Side-chain replacements in a minibinder against a Caldilineae DUF4265 protein

The site on the DUF4265 domain-containing protein from Caldilineae posed a mixed chemical problem. Its strands presented aliphatic and aromatic side chains, while the neighbouring loops and helix interspersed leucines with acidic residues. A binder had to cover the nonpolar groups while leaving charges and backbone amides with water or another polar partner.

Target sequence: MSANAPENVHFKLTDDLWEAMAPLEGAAVTSLVIWDSSLVDESLEGPITDETRVYVDFELYLEDHILLELYGAAVLPDENSEALVGLDAIGEALSALAAEGAVIQEICADQEEGMVLVLTSESGASLFVAVTAWLQTTWDTLPEDEL

Starting binder, 75 residues: SYMERIIEEIFSRLPELSEEEREIVRRWLNSQYVIGFEDFIDDFVKYYRRRREEGEENIGKIVYDFLNLKFRRRR

Predicted complex (target, then binder):
Amino acid sequence: MSANAPENVHFKLTDDLWEAMAPLEGAAVTSLVIWDSSLVDESLEGPITDETRVYVDFELYLEDHILLELYGAAVLPDENSEALVGLDAIGEALSALAAEGAVIQEICADQEEGMVLVLTSESGASLFVAVTAWLQTTWDTLPEDEL
Amino acid sequence: SYMERIIEEIFSRLPELSEEEREIVRRWLNSQYVIGFEDFIDDFVKYYRRRREEGEENIGKIVYDFLNLKFRRRR
């Protein structure tokens, strides 16, 4: 595990954890951010472009200051489809969904007890997000003195 | 697009950025798909100006450090 890994990362959506997370079903997504350190090089001139990428780390900023950190997440356009390939394709799909007002429609477990999020727009478009690991925490506004 | 409007507003408030610097800002911010950002632009401009006053000349470092401050929540 890298030195940057959260202490309370979850890998399995157990019944107890699902019960704790179920209230997030229906939550509005305030912001969606791809934030993956493997896409950063020492030039700091922007994230590395990667047309073969399938798994990304990204964050869902939810209402009520709830933050879901998603690690090794794949994005599927349909429940039974292949995952999207390439950072551009992943980003375009997430951006298109988020622009229409995304919500977490469903939180469920796959056959390996991994978490799958179903994100749905107001128009009824959906994306399936299958994660390797995740953490629920909080987000807050940037303090004035940090600016 | 949504992010393009954010980026253009930042550039209008920071006209001193060179085209090379603007390209770096675009690359960082286009990867961020941010929604609900009423304070994002004001916060970035304020942070940028502070970092320049402190002598930081690397726009990429300024943007990356701002994004870490804004979006990384580890503790």

All structures were computed, and every statement about binding came from a prediction of the interface, not a measurement. Each trial modified the baseline, meaning the best design at that point. Target residues are marked as such, and all others belong to the binder.

In trial 1, Arg27→Leu made computed binding go down. Arg27, in helix 2, had donated a hydrogen bond to the backbone of target Glu45, which a leucine side chain cannot do. The variant could not be placed reliably on the target, so this explanation remained tentative.

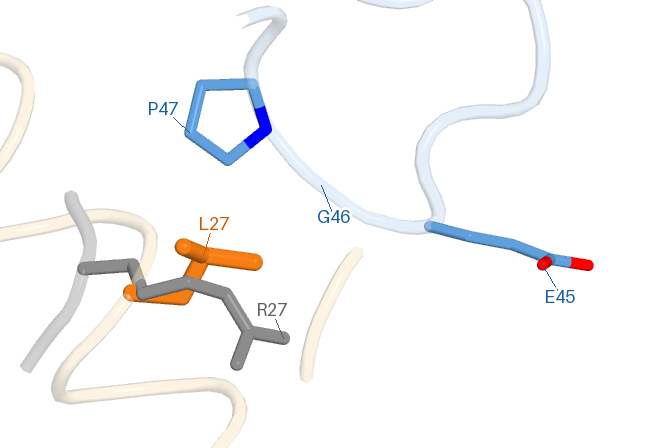
Arg27→Leu near target Glu45, Gly46 and Pro47, with the old side chain gray, the new one orange and target residues blue. Here and below, any dashes link polar atoms that lie close in one sampled model; the text goes by what most predictions agree on, which may be fewer bonds.

Trial 2, Ile24→Glu/Leu69→Asn, gave a far poorer predicted binder. Ile24 in helix 2 had rested against target Glu45, and Leu69 in helix 4 against target Leu142 and Glu146. Charge repulsion at position 24 and lost nonpolar packing at position 69 were both plausible, but the binding mode was uncertain and their effects could not be separated.

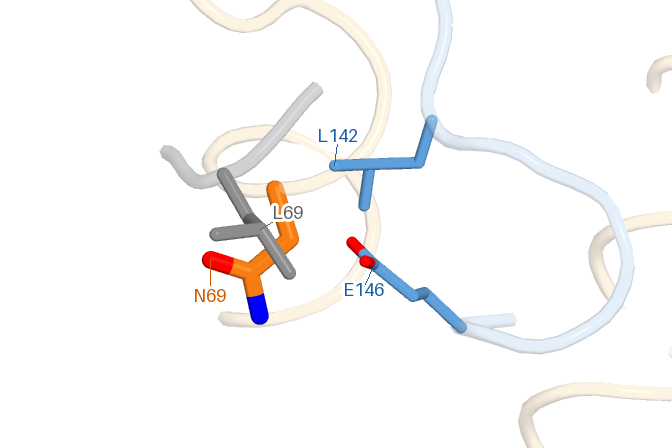
Leu69→Asn beside target Leu142 and Glu146.

In trial 3, Ile24→Asn was expected to hurt, and again no dependable complex emerged. Because asparagine is neutral, the result suggested that losing isoleucine's packing on target Glu45, or its support of the helix, was costly even without added charge.

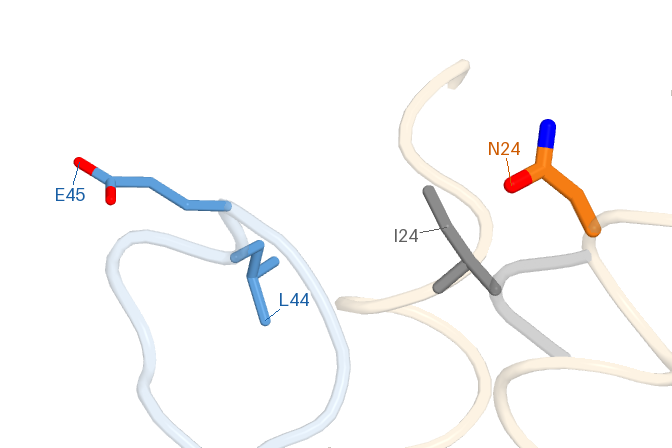
Ile24→Asn beside target Leu44 and Glu45.

With Gln32→Val/Ile35→Asn in trial 4, computed binding went up sharply, and the pair entered the baseline. Both positions lay in the binder's strand. Val32 kept the contact with target Trp35 but gave up glutamine's hydrogen bond to the backbone of target Ile34. Position 35 left target Ser31 and Ala98, pairing its backbone with target Leu32 and hydrogen bonding to target Ser95. Binder Ser31 and Tyr33 also gained backbone pairing with target Asp36 and Ile34, respectively. Better strand pairing probably explained the gain, although this trial isolated neither replacement.

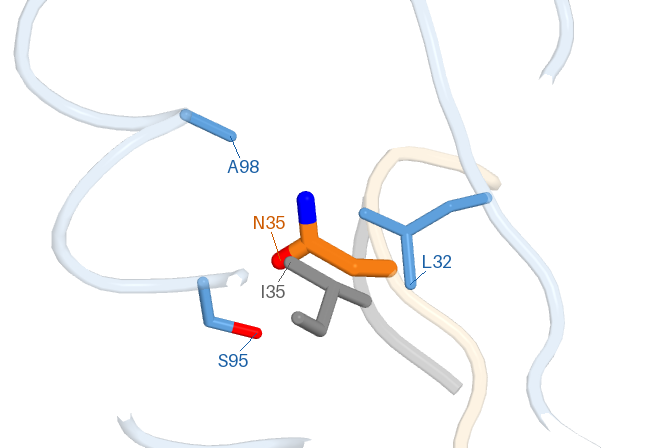
Ile35→Asn with target Leu32, Ser95 and Ala98, the old binder superimposed on the new pose.

Trial 5 introduced Gly36→Pro/Tyr47→Glu, and computed binding fell steeply. Loop residue 36 lost its light contact with target Thr30 and Ser31, and Glu47 in helix 3 only grazed target Leu147, where tyrosine had packed. The binder shifted, losing the backbone pairing at its positions 31 and 33. Either proline's rigidity or a charge beside the leucine could have been responsible.

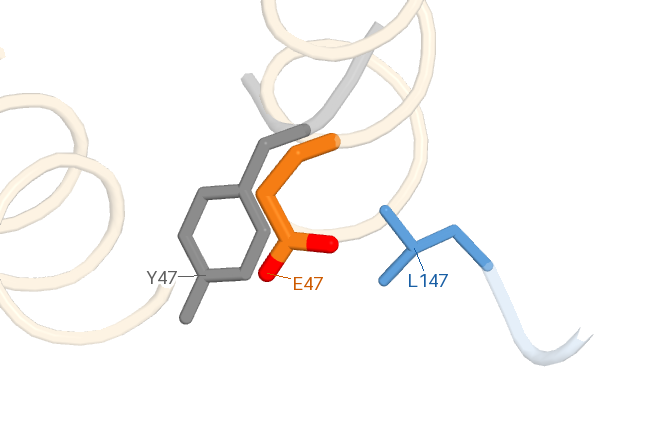
Tyr47→Glu beside target Leu147.

Phe37→Leu, in trial 6, produced a much poorer predicted binder. From the loop after the strand, Phe37 had lain against target Ser31, Leu32, Val33 and Tyr61. Leucine made no lasting contact, and binder positions 31 and 33 lost their backbone pairing, suggesting that the broad ring helped seat the strand.

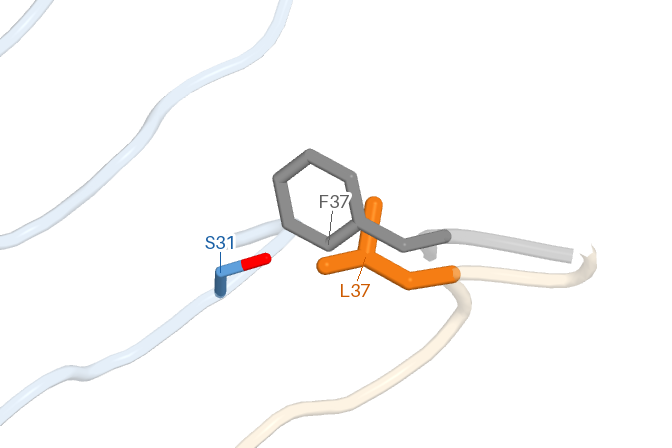
Phe37→Leu with target Ser31, the old binder overlaid on the new pose.

In trial 7, Val32→Trp was expected to hurt greatly. Tryptophan retained the contact with target Trp35 and added target Val33, but binder Leu67 and Phe71 both lost their packing on target Trp35. The bulky indole may have crowded these neighbours away.

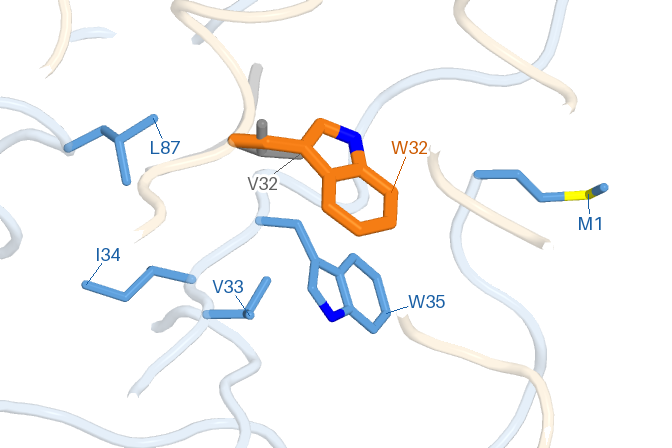
Val32→Trp among target Met1, Val33, Ile34, Trp35 and Leu87.

Trial 8, Tyr2→Asn, gave a better predicted binder and was carried forward. Tyr2 in helix 1 had no persistent partner on the target, whereas the backbone of Asn2 hydrogen bonded to target Glu92. Tyr33 also engaged that glutamate, and Asn58 reached target Leu44. The benefit may have been indirect, with the smaller side chain allowing a closer approach.

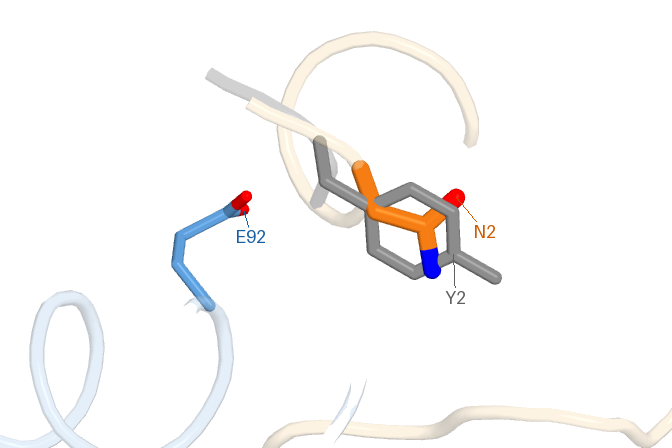
Tyr2→Asn beside target Glu92.

After Tyr47→Phe/Phe66→Met in trial 9, computed binding went far down. Phe47 no longer held target Leu147, while Met66 in helix 4 packed against it, where phenylalanine had only brushed it. The binder moved, and its positions 31 and 33 lost their backbone pairing. The new methionine contact evidently did not compensate, but neither replacement could be blamed alone.

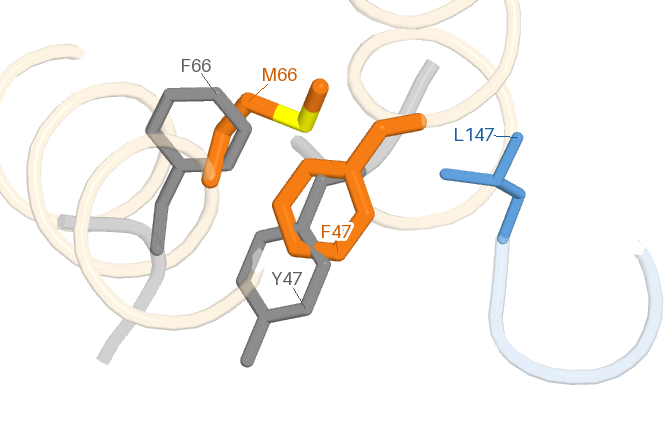
Tyr47→Phe/Phe66→Met around target Leu147.

Asn58→His, in trial 10, left computed binding essentially unchanged and was not kept. Both side chains touched target Leu44 from a binder loop, consistent with some tolerance at this position.

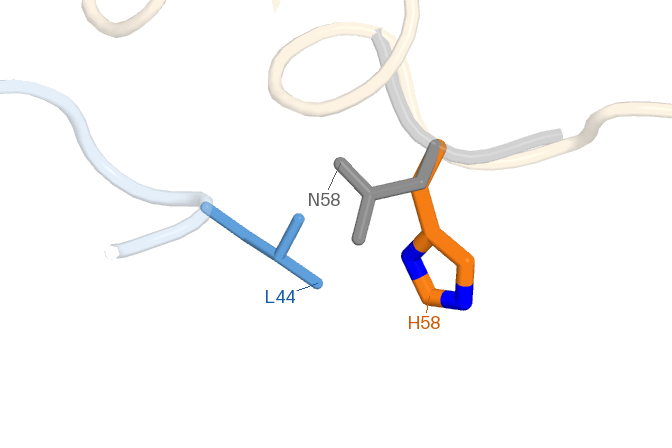
Asn58→His beside target Leu44.

Trial 11, Leu67→Phe/Leu69→Gln, yielded a poorer predicted binder. These helix 4 leucines had packed against target Trp35 and Leu142, respectively. Phe67 found no stable partner, and Gln69 merely skimmed target Leu147. New contacts from Arg72 and Arg73 apparently failed to offset the lost nonpolar packing.

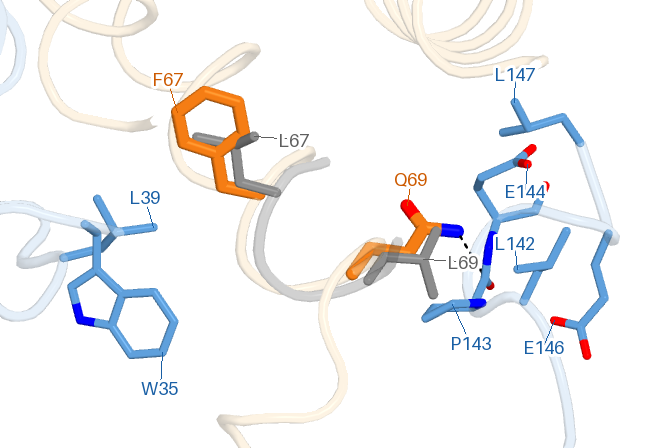
Leu67→Phe/Leu69→Gln with target Trp35, Leu39, Leu142, Pro143, Glu144, Glu146 and Leu147.

Trial 12 applied Phe37→Leu to the baseline that now carried Asn2, and computed binding again dropped sharply. Leucine touched target Ser31 but missed target Leu32, Val33 and Tyr61. Strand pairing survived this time, which pointed to the ring's own packing as the loss common to both trials.

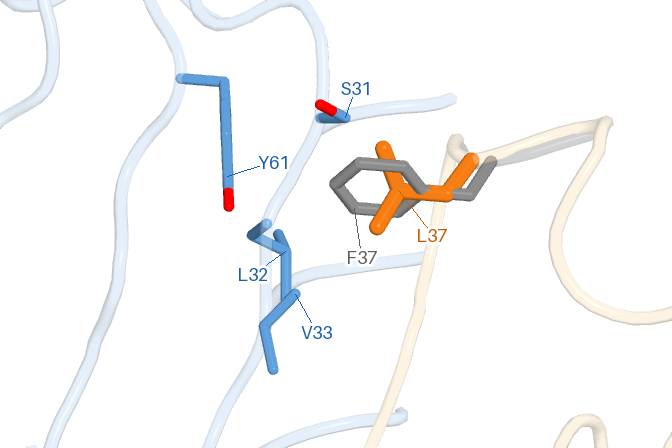
Phe37→Leu with target Ser31, Leu32, Val33 and Tyr61.

In trial 13, Asn35→Ile was expected to help, and this return to the starting residue joined the baseline. Isoleucine gave up the hydrogen bond to target Ser95, preserved the backbone pairing with target Leu32 and added packing on target Leu94. The backbone of Gly36 also bonded to target Ser31. A nonpolar side chain seemed better suited between the leucines. By inference, Val32 had driven the gain in trial 4.

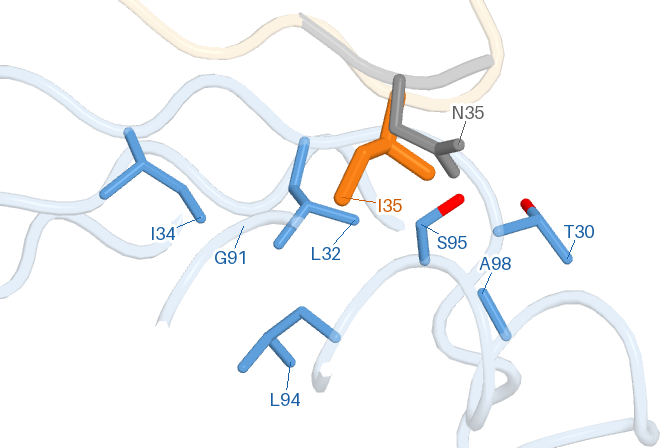
Asn35→Ile among target Thr30, Leu32, Ile34, Gly91, Leu94, Ser95 and Ala98.

Ile35→Thr, in trial 14, made a far poorer predicted binder. Threonine restored a hydrogen bond to target Ser95 but lost target Leu94, and Gly36 lost its backbone bond. Since threonine shares isoleucine's β-branching, nonpolar reach was the likelier requirement, in agreement with the asparagine result.

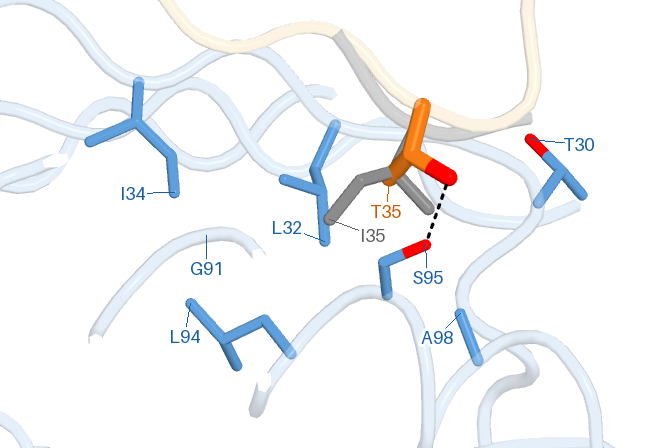
Ile35→Thr among target Thr30, Leu32, Ile34, Gly91, Leu94, Ser95 and Ala98.

With Arg72→Lys in trial 15, computed binding stayed about level, and the baseline was retained. In the binder's tail, arginine had lightly touched target residues 140 to 143. Lysine packed against target Leu67 and Trp139 and bonded through its backbone to target Tyr61. The contacts did not explain the lack of benefit.

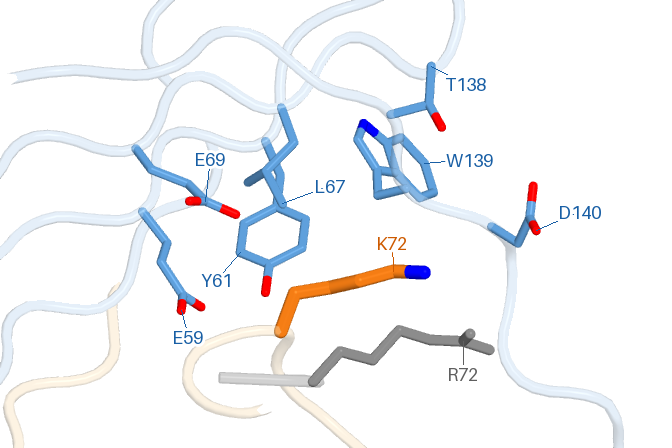
Arg72→Lys with target Glu59, Tyr61, Leu67, Glu69, Thr138, Trp139 and Asp140.

In trial 16, Asp43→Phe sent computed binding down steeply. Both residues packed against target Leu147 from helix 3, but Arg50 lost its hydrogen bond to that leucine's backbone. Tyr33 also lost its bond to target Glu92, and Trp28 its contact with target Leu39. The larger ring may have disturbed the fit around the target's terminus.

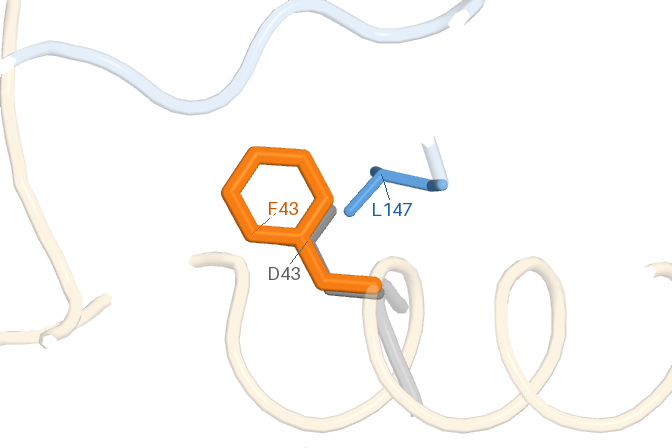
Asp43→Phe beside target Leu147.

The best design was that of trial 13, which differed from the start by Tyr2→Asn/Gln32→Val. It was a far better predicted binder than the starting design, with a confidently modelled interface.

Final sequence: SNMERIIEEIFSRLPELSEEEREIVRRWLNSVYVIGFEDFIDDFVKYYRRRREEGEENIGKIVYDFLNLKFRRRR

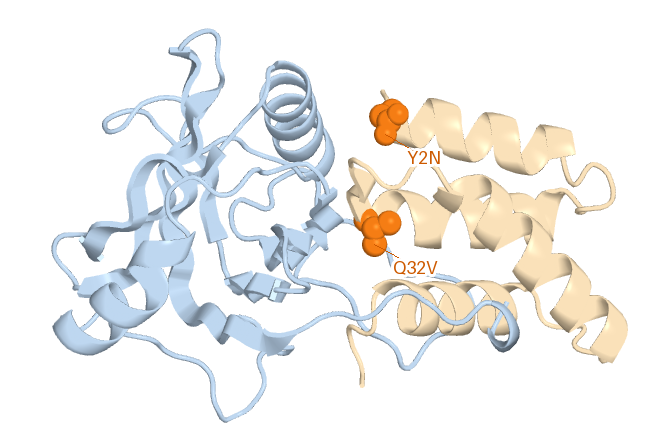
The final complex, with the target pale blue, the binder pale orange and the side chains from Tyr2→Asn/Gln32→Val as orange spheres.

Overall, the predictions favored a binder whose residues 31 to 35 paired their backbone with target Leu32, Ile34 and Asp36. The preferred side chains were a compact valine at 32 against target Trp35, a nonpolar isoleucine at 35 reaching target Leu94, and an aromatic ring at 37 over target Val33 and Tyr61. Asparagine was favored over tyrosine at 2, where it joined Tyr33 in engaging target Glu92. Around this core, the predictions supported keeping Ile24 and Arg27 near target Glu45 and Gly46, and Asp43 beside target Leu147. Support for Tyr47, Leu67 and Leu69 came only from paired replacements. They disfavored bulky rings at 32 and 43, polar residues at 24 and 35, and leucine at 27 or 37, and added contacts generally did not pay when they came at the expense of strand pairing or established packing.